# Designing a minibinder against an S1 domain protein

The target, an S1 RNA-binding domain-containing protein from Streptomyces griseus: MPAERTWLGALDVQAGLVTTGQVTKLIPFGAFIRIADGIEGLVHNTQFRDEPVEDPGQIVSEGDEITVRIVEVDLVHRRLALSARNLPQSGKRST

The starting binder, 87 residues long: SKEEEEELFRMLLSLIRKSGFKSIEDFFWQFYVVFKEEGVKSKEEAKKILSREMKNLFDKNGISEDIREKLLDFLADIAWEYYKKNQ

Predicted starting complex, target first:
Amino acid sequence: MPAERTWLGALDVQAGLVTTGQVTKLIPFGAFIRIADGIEGLVHNTQFRDEPVEDPGQIVSEGDEITVRIVEVDLVHRRLALSARNLPQSGKRST
Amino acid sequence: SKEEEEELFRMLLSLIRKSGFKSIEDFFWQFYVVFKEEGVKSKEEAKKILSREMKNLFDKNGISEDIREKLLDFLADIAWEYYKKNQ
């Protein structure tokens, strides 16, 4: 019988996974992204582009969908680090 | 001195609590990941990143210039030791 329980539940989340999520909060150091219910990670200011971003609000807003790669998972402390570098984003303008 | 280091540590903890991270350890872990991703090779390089990233938090909390230098030296010591320990 499988008895493993993690903060990630049944979600198969691991370093290297590319997924989409929604920006939930901006902080001075980056943006929190929800990738599933109860599962959040941070895109740090250095991880939006090759050059560090001073104000994450110039790149994203709360509610935006963003494509991210999981860089690091720490199951013990229930935390994720995410990156948006070198990933295609679907935030098109049609005008 | 020990008293000065304890005061700097308490000031640093207060600032990190205002950072938007849910714990002090999450703050250092996130910078560990940043240092790893940037390929940081020295405490000097780590301190440059920390100096850039802490500026807005220092500004928002009215931290004087001389205190900033002491806090950054102290922060860099802790963050660099955390980085080396977790590699």

The site lay across several target strands and their loops. It offered hydrophobic side chains (Ile27, Phe29, Leu42, Ala81) alongside polar and charged ones (His44, Glu72, Arg79, Arg85). The binder met it mainly with helices 2 and 3.

All structures and binding outcomes here were predicted by computer, not measured. Each trial made one or more swaps in the best binder so far, called the parent.

## Trial 1: G20M/K22E

Given G20M/K22E, the model expected greatly diminished binding. In the parent's loop, Gly20 had grazed target Lys25, Ile27 and Phe32, while Lys22 had no lasting contact. The variant could not be placed reliably on the target. Losing glycine's flexibility may have distorted the loop, but the charge reversal could also have mattered.

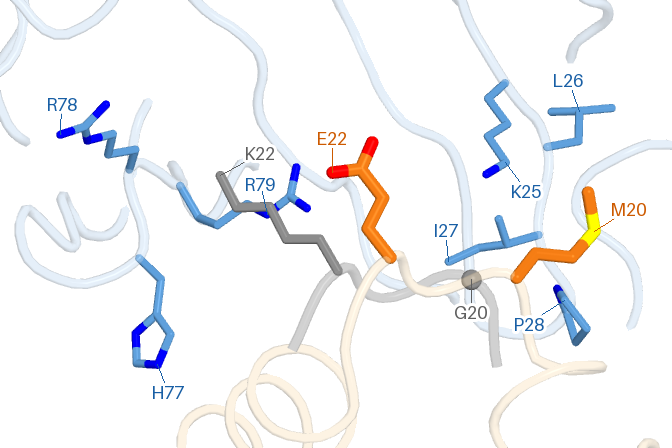
G20M/K22E near target Lys25, Ile27, Pro28 and Arg79, with old side chains gray, new ones orange and target residues blue. Throughout, dashed lines are the polar contacts of just the one model drawn; the text goes by what most predictions agree on, which may be fewer bonds.

## Trial 2: E38M/N56K

E38M/N56K yielded a binder predicted to grip more firmly, and it became the parent. On helix 2, position 38 traded a salt bridge with target Arg85 for methionine packing against target Thr46. On helix 3, Asn56 had only brushed target Glu54, whereas the longer, positive lysine formed a salt bridge with target Asp55. Binder Gln30 also gained a hydrogen bond to the backbone of target Leu80. Either swap could have supplied the gain.

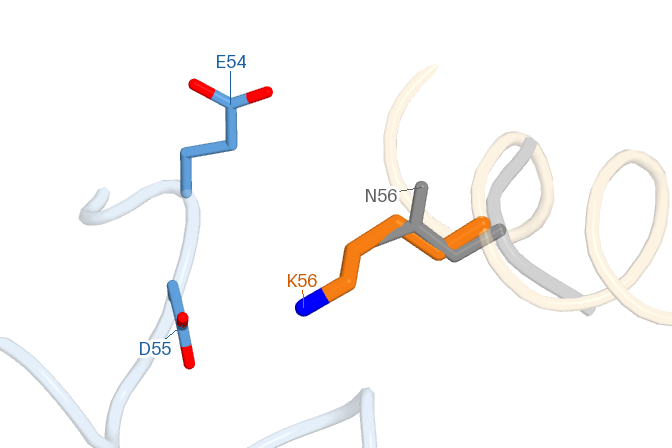
N56K beside target Glu54 and Asp55.

## Trial 3: E53D

When E53D was modeled, the complex was stabilized, and the swap was kept. This helix 3 residue still lay against target Phe29 and His44, but its hydrogen bond moved from target Asn45 to His44. With the charge unchanged, the shorter side chain probably placed its carboxylate better for the histidine.

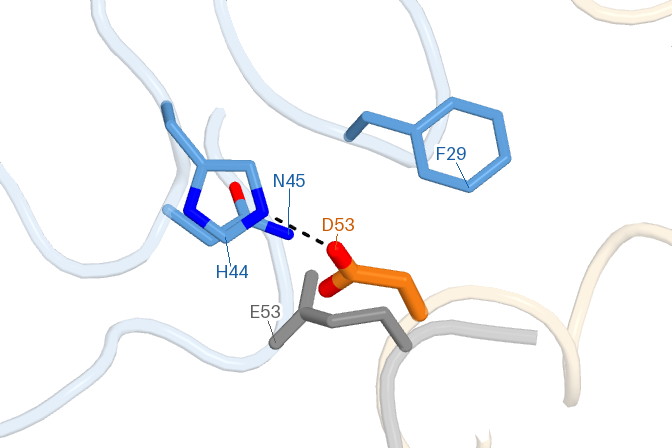
E53D with target Phe29, His44 and Asn45.

## Trial 4: F21M/Y32R

Given F21M/Y32R, the model expected improved binding, and both swaps were carried forward. In the binder's loop, Met21 kept phenylalanine's hydrophobic contacts with target Ile27, Phe29 and Leu42. On helix 2, Arg32 turned tyrosine's glancing contact with target Glu72 into a salt bridge, while binder Gln30 gained contact with target Ala81. The charge pair was a plausible cause, though neither swap was tested alone.

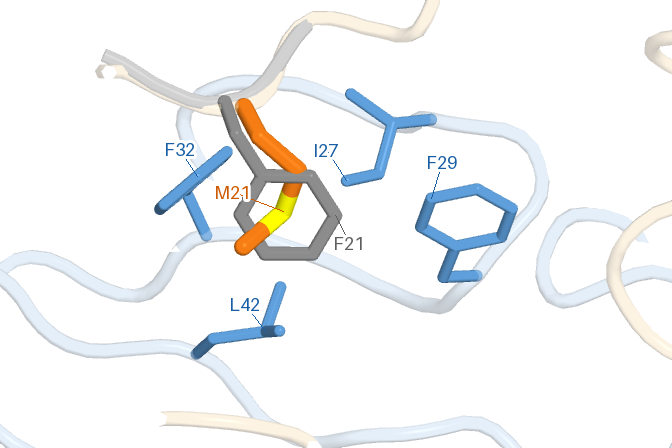
F21M among target Ile27, Phe29, Phe32 and Leu42.

## Trial 5: Q30P/E37A

Q30P/E37A yielded a binder predicted to grip far less firmly, so the parent stood. Pro30 still touched target Leu42 but lost glutamine's contact with Ala81 and hydrogen bond to Leu80. Ala37 gave up target Val71 and only skimmed Gln47. Binder Met21 and Met54 also lost hydrophobic contacts. Proline lacks the backbone NH that a helix needs, so it may have disturbed helix 2.

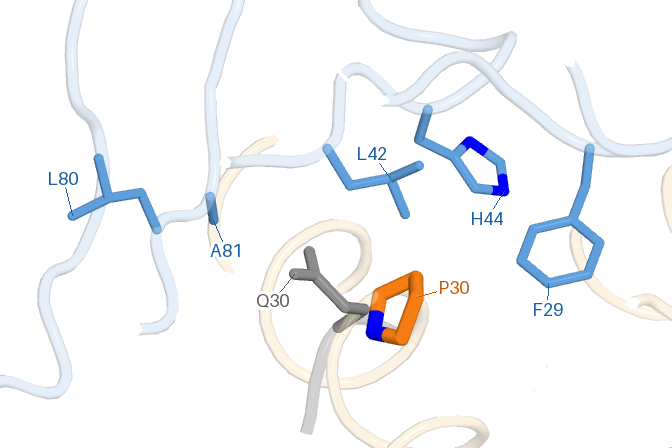
Q30P with target Leu42, Leu80 and Ala81.

## Trial 6: E25D

When E25D was modeled, the complex was essentially unaffected, and the swap was not kept. On helix 2, Asp25 formed a salt bridge with target Arg79, which glutamate had scarcely reached. Binder Asp26 already paired with that arginine, so another acid may have had little to add.

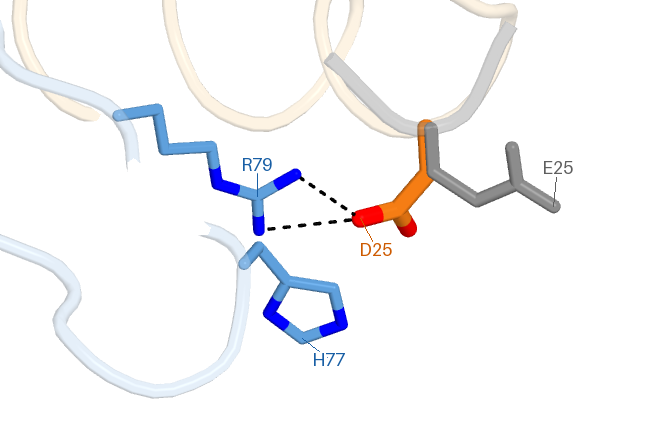
E25D near target His77 and Arg79.

## Trial 7: F27Y

Given F27Y, the model expected diminished binding, and the parent was retained. Both rings at this helix 2 position rested against target Phe29, but the surroundings changed. Binder Ile16 and Leu57 gained contact with Phe29, while binder Phe31 lost Phe29 and His44, and Met21 lost target Leu42. The added hydroxyl probably fitted poorly in this hydrophobic cluster.

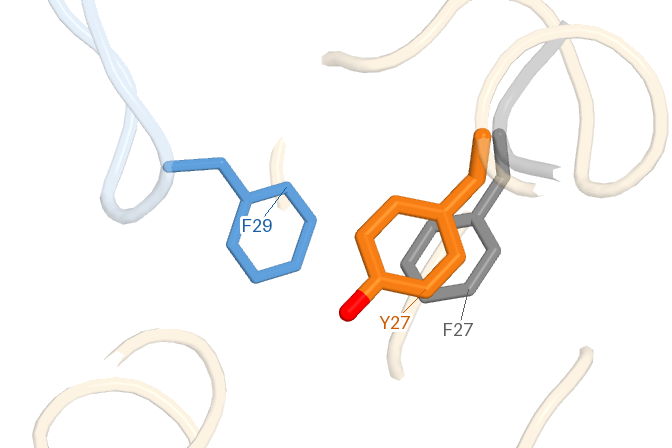
F27Y against target Phe29.

## Trial 8: I16V/F27Y

I16V/F27Y yielded a binder predicted to grip less firmly, and it was dropped. Position 16, on helix 1, had no persistent target contact with either side chain. Tyr27 still met target Phe29, but binder Phe31 and Met54 lost it, and Met21 lost target Leu42. Neither the smaller valine nor a new hydrogen bond from binder Lys56 to the backbone of target Glu54 rescued the tyrosine.

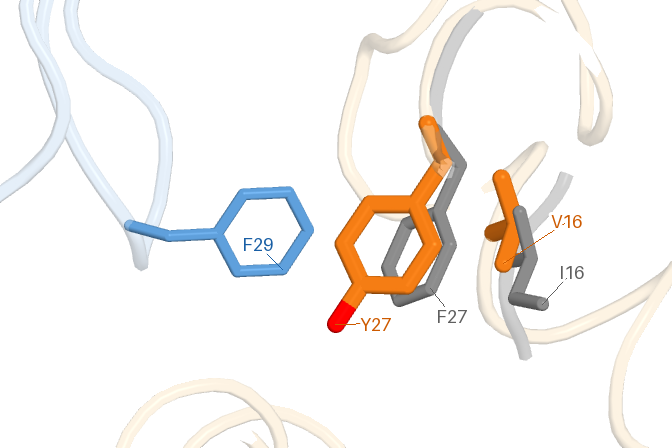
I16V/F27Y with target Phe29.

## Trial 9: I16V/L57V

When I16V/L57V was modeled, the complex was about as stable as before, so the parent stayed. Val16 again made no regular target contact. On helix 3, Val57 nestled against target Pro28 and Phe29, where leucine had only grazed Phe29, but binder Met21 lost target Leu42. These changes may have offset each other.

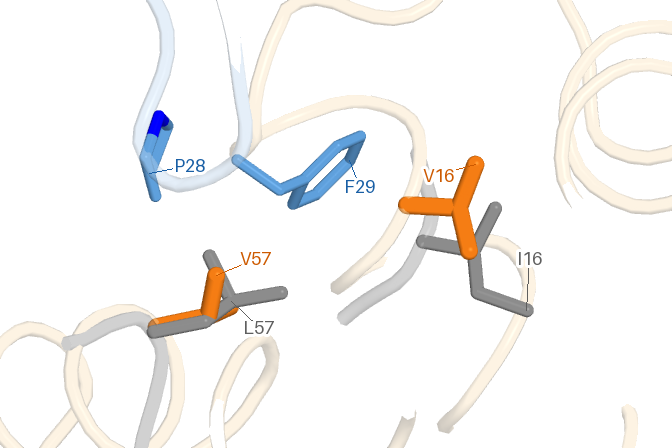
I16V/L57V with target Pro28 and Phe29.

## Trial 10: S19A/L57V

Given S19A/L57V, the model expected roughly unaltered binding, and neither swap was kept. On helix 1, Ala19 retained serine's contact with target Phe29 and added Pro28. Val57 again reached both, and Met21 again lost target Leu42. Small nonpolar groups seemed acceptable beside this target loop, without a net advantage.

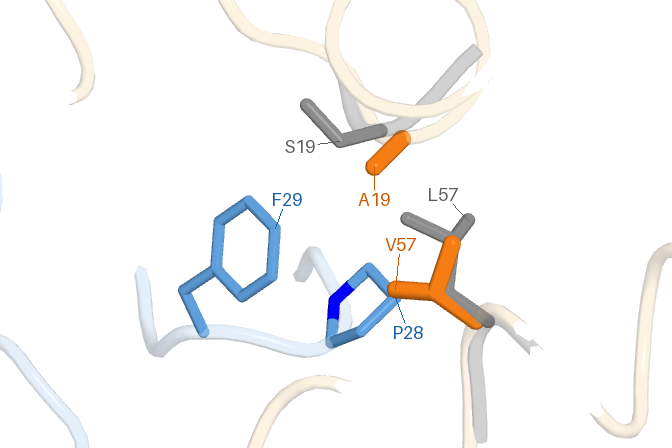
S19A/L57V beside target Pro28 and Phe29.

## Trial 11: W29F/E37K

W29F/E37K yielded a binder predicted to grip less firmly, and it was set aside. On helix 2, Trp29 had spanned target Glu72, Asp74, Arg79, Leu80 and Ala81; the smaller phenylalanine no longer reached Asp74. Lys37 kept target Val71 and added Gln47, while binder Met21, Phe31 and Asp53 each lost some packing. Reduced ring area was a plausible cause, but so was the charge reversal.

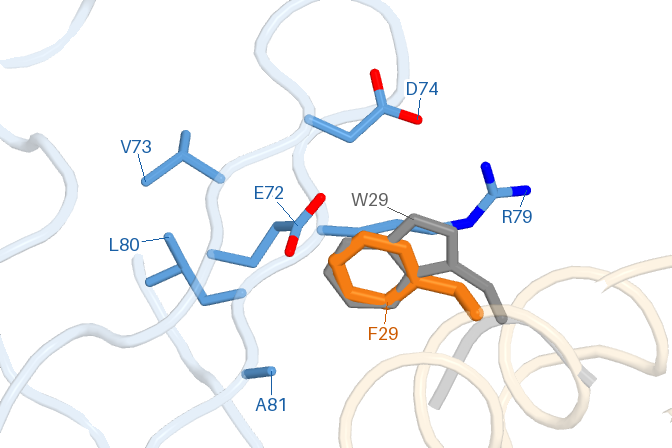
W29F with target Glu72, Asp74, Arg79, Leu80 and Ala81.

## Trial 12: K22S/V34K

When K22S/V34K was modeled, the complex was severely destabilized, and the parent remained. Binder Lys22 had been free of stable target contacts, while Val34 on helix 2 had sat against target His44. No dependable arrangement emerged for the variant. A long, charged lysine may not have fitted valine's space. However, both variants that replaced Lys22 fared badly, so that position could not be ruled out.

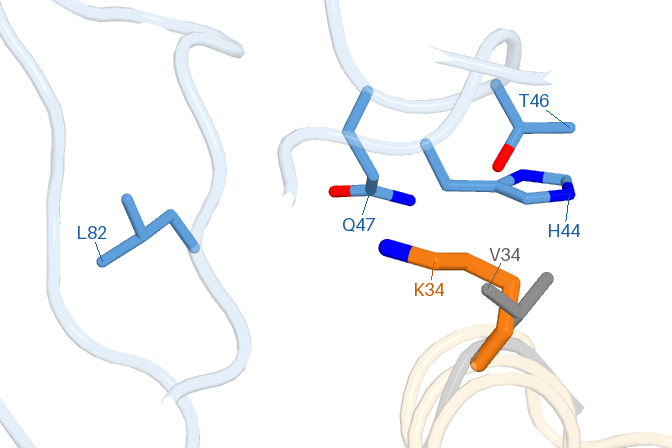
V34K near target His44, Thr46, Gln47 and Leu82.

## Trial 13: V34T/M38T

Given V34T/M38T, the model expected essentially unaltered binding, and the parent was unchanged. Thr34 kept target His44 and added Thr46, which Thr38 touched as methionine had. Binder Met21 lost target Leu42, and Asp53 lost packing against His44. Threonine resembles valine in shape, suggesting that position 34 could accept some polarity in a compact side chain.

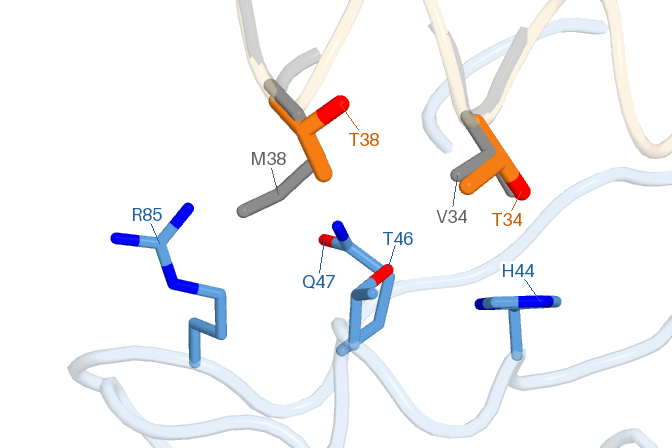
V34T/M38T with target His44, Thr46, Gln47 and Arg85.

## Trial 14: Q30L/R32K

Q30L/R32K yielded a binder predicted to grip less firmly, and it was discarded. Lys32 preserved the salt bridge with target Glu72. Leu30 kept target Leu42 but lost Ala81, and its side chain could not hydrogen-bond to Leu80. Binder Met21 and Phe31 also lost contacts. Because leucine suits helices, the result suggested a role for glutamine's amide itself, although R32K may have contributed.

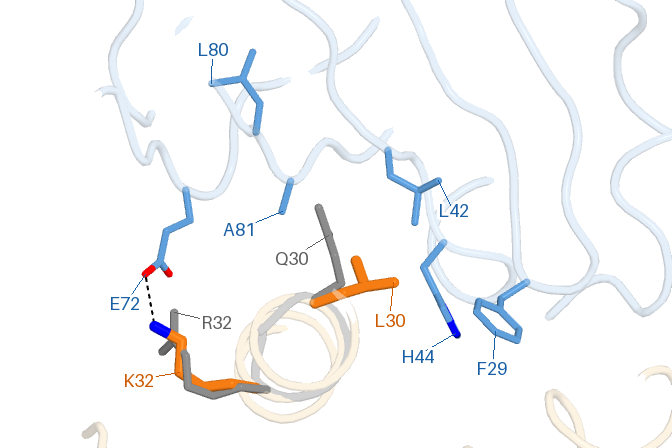
Q30L/R32K with target Leu42, Glu72, Leu80 and Ala81.

## Trial 15: I67M

When I67M was modeled, the complex was practically unaffected, and the swap was left out. This helix 4 position made no sustained target contact with either hydrophobic side chain. Binder Arg52 gained contact with target Glu54, without evident benefit.

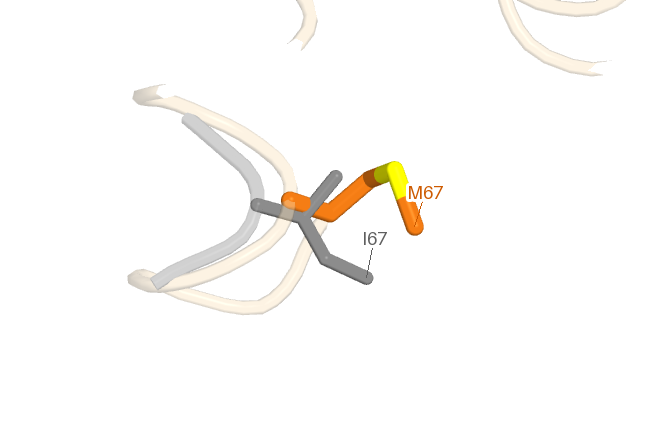
I67M, with no target residue close enough to be drawn.

## Trial 16: M54K/Y82I

Given M54K/Y82I, the model expected greatly diminished binding, and the parent stood. On helix 3, Lys54 lost methionine's contact with target Phe29. On helix 4, Ile82 lost tyrosine's light touch on target Arg79. A new contact between binder Met21 and target Phe32 did not compensate. Placing a charge in the hydrophobic cluster seemed the likelier cause, though the swaps were not separated.

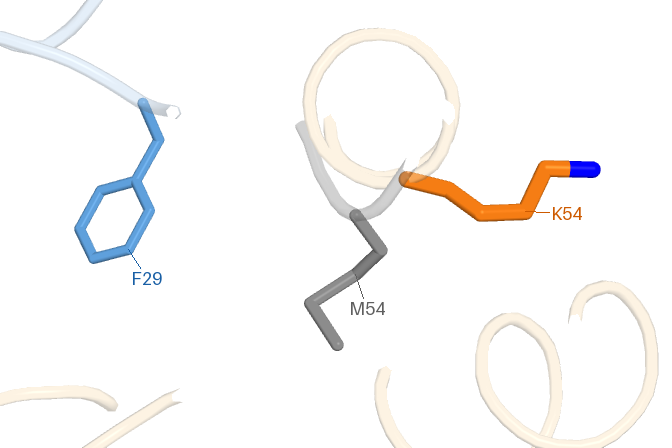
M54K beside target Phe29.

## The best design

The best design came from trial 4 and carried F21M/Y32R/E38M/E53D/N56K. It was predicted to bind far better than the starting binder, with a confidently modeled interface.

Its sequence: SKEEEEELFRMLLSLIRKSGMKSIEDFFWQFRVVFKEMGVKSKEEAKKILSRDMKKLFDKNGISEDIREKLLDFLADIAWEYYKKNQ

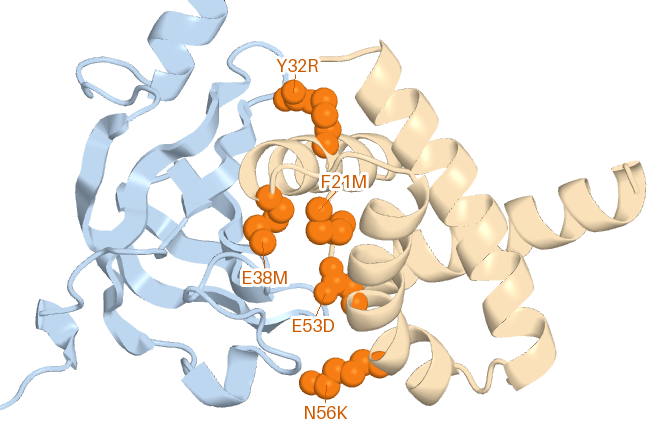
The whole final complex, with the target pale blue, the binder pale orange and side chains that differ from the start as orange spheres.

## What the target wants from a binder

The predictions favored a hydrophobic enclosure for target Phe29, built from binder Met21, Phe27, Phe31 and Met54. Along helix 2, they favored the broad ring of Trp29 across the target strands, a Gln30 amide to reach the backbone of target Leu80, and a compact valine or threonine at position 34 against target His44. On helix 3, aspartate at 53 suited His44 better than glutamate, the only gain traced to a single swap.

Around this core, the favored design matched charges: binder Asp26 with target Arg79, Arg32 with target Glu72, and Lys56 with target Asp55. Yet salt bridges were no guarantee of better predicted binding, since adding one at binder position 25 changed little, and the one at 38 was lost in an improving trial.

The clearest thing to avoid was tyrosine at binder position 27. Paired swaps also argued, less directly, against proline or leucine at 30, lysine at 34 or 54, a smaller ring at 29, and replacing Gly20, Lys22 or Glu37.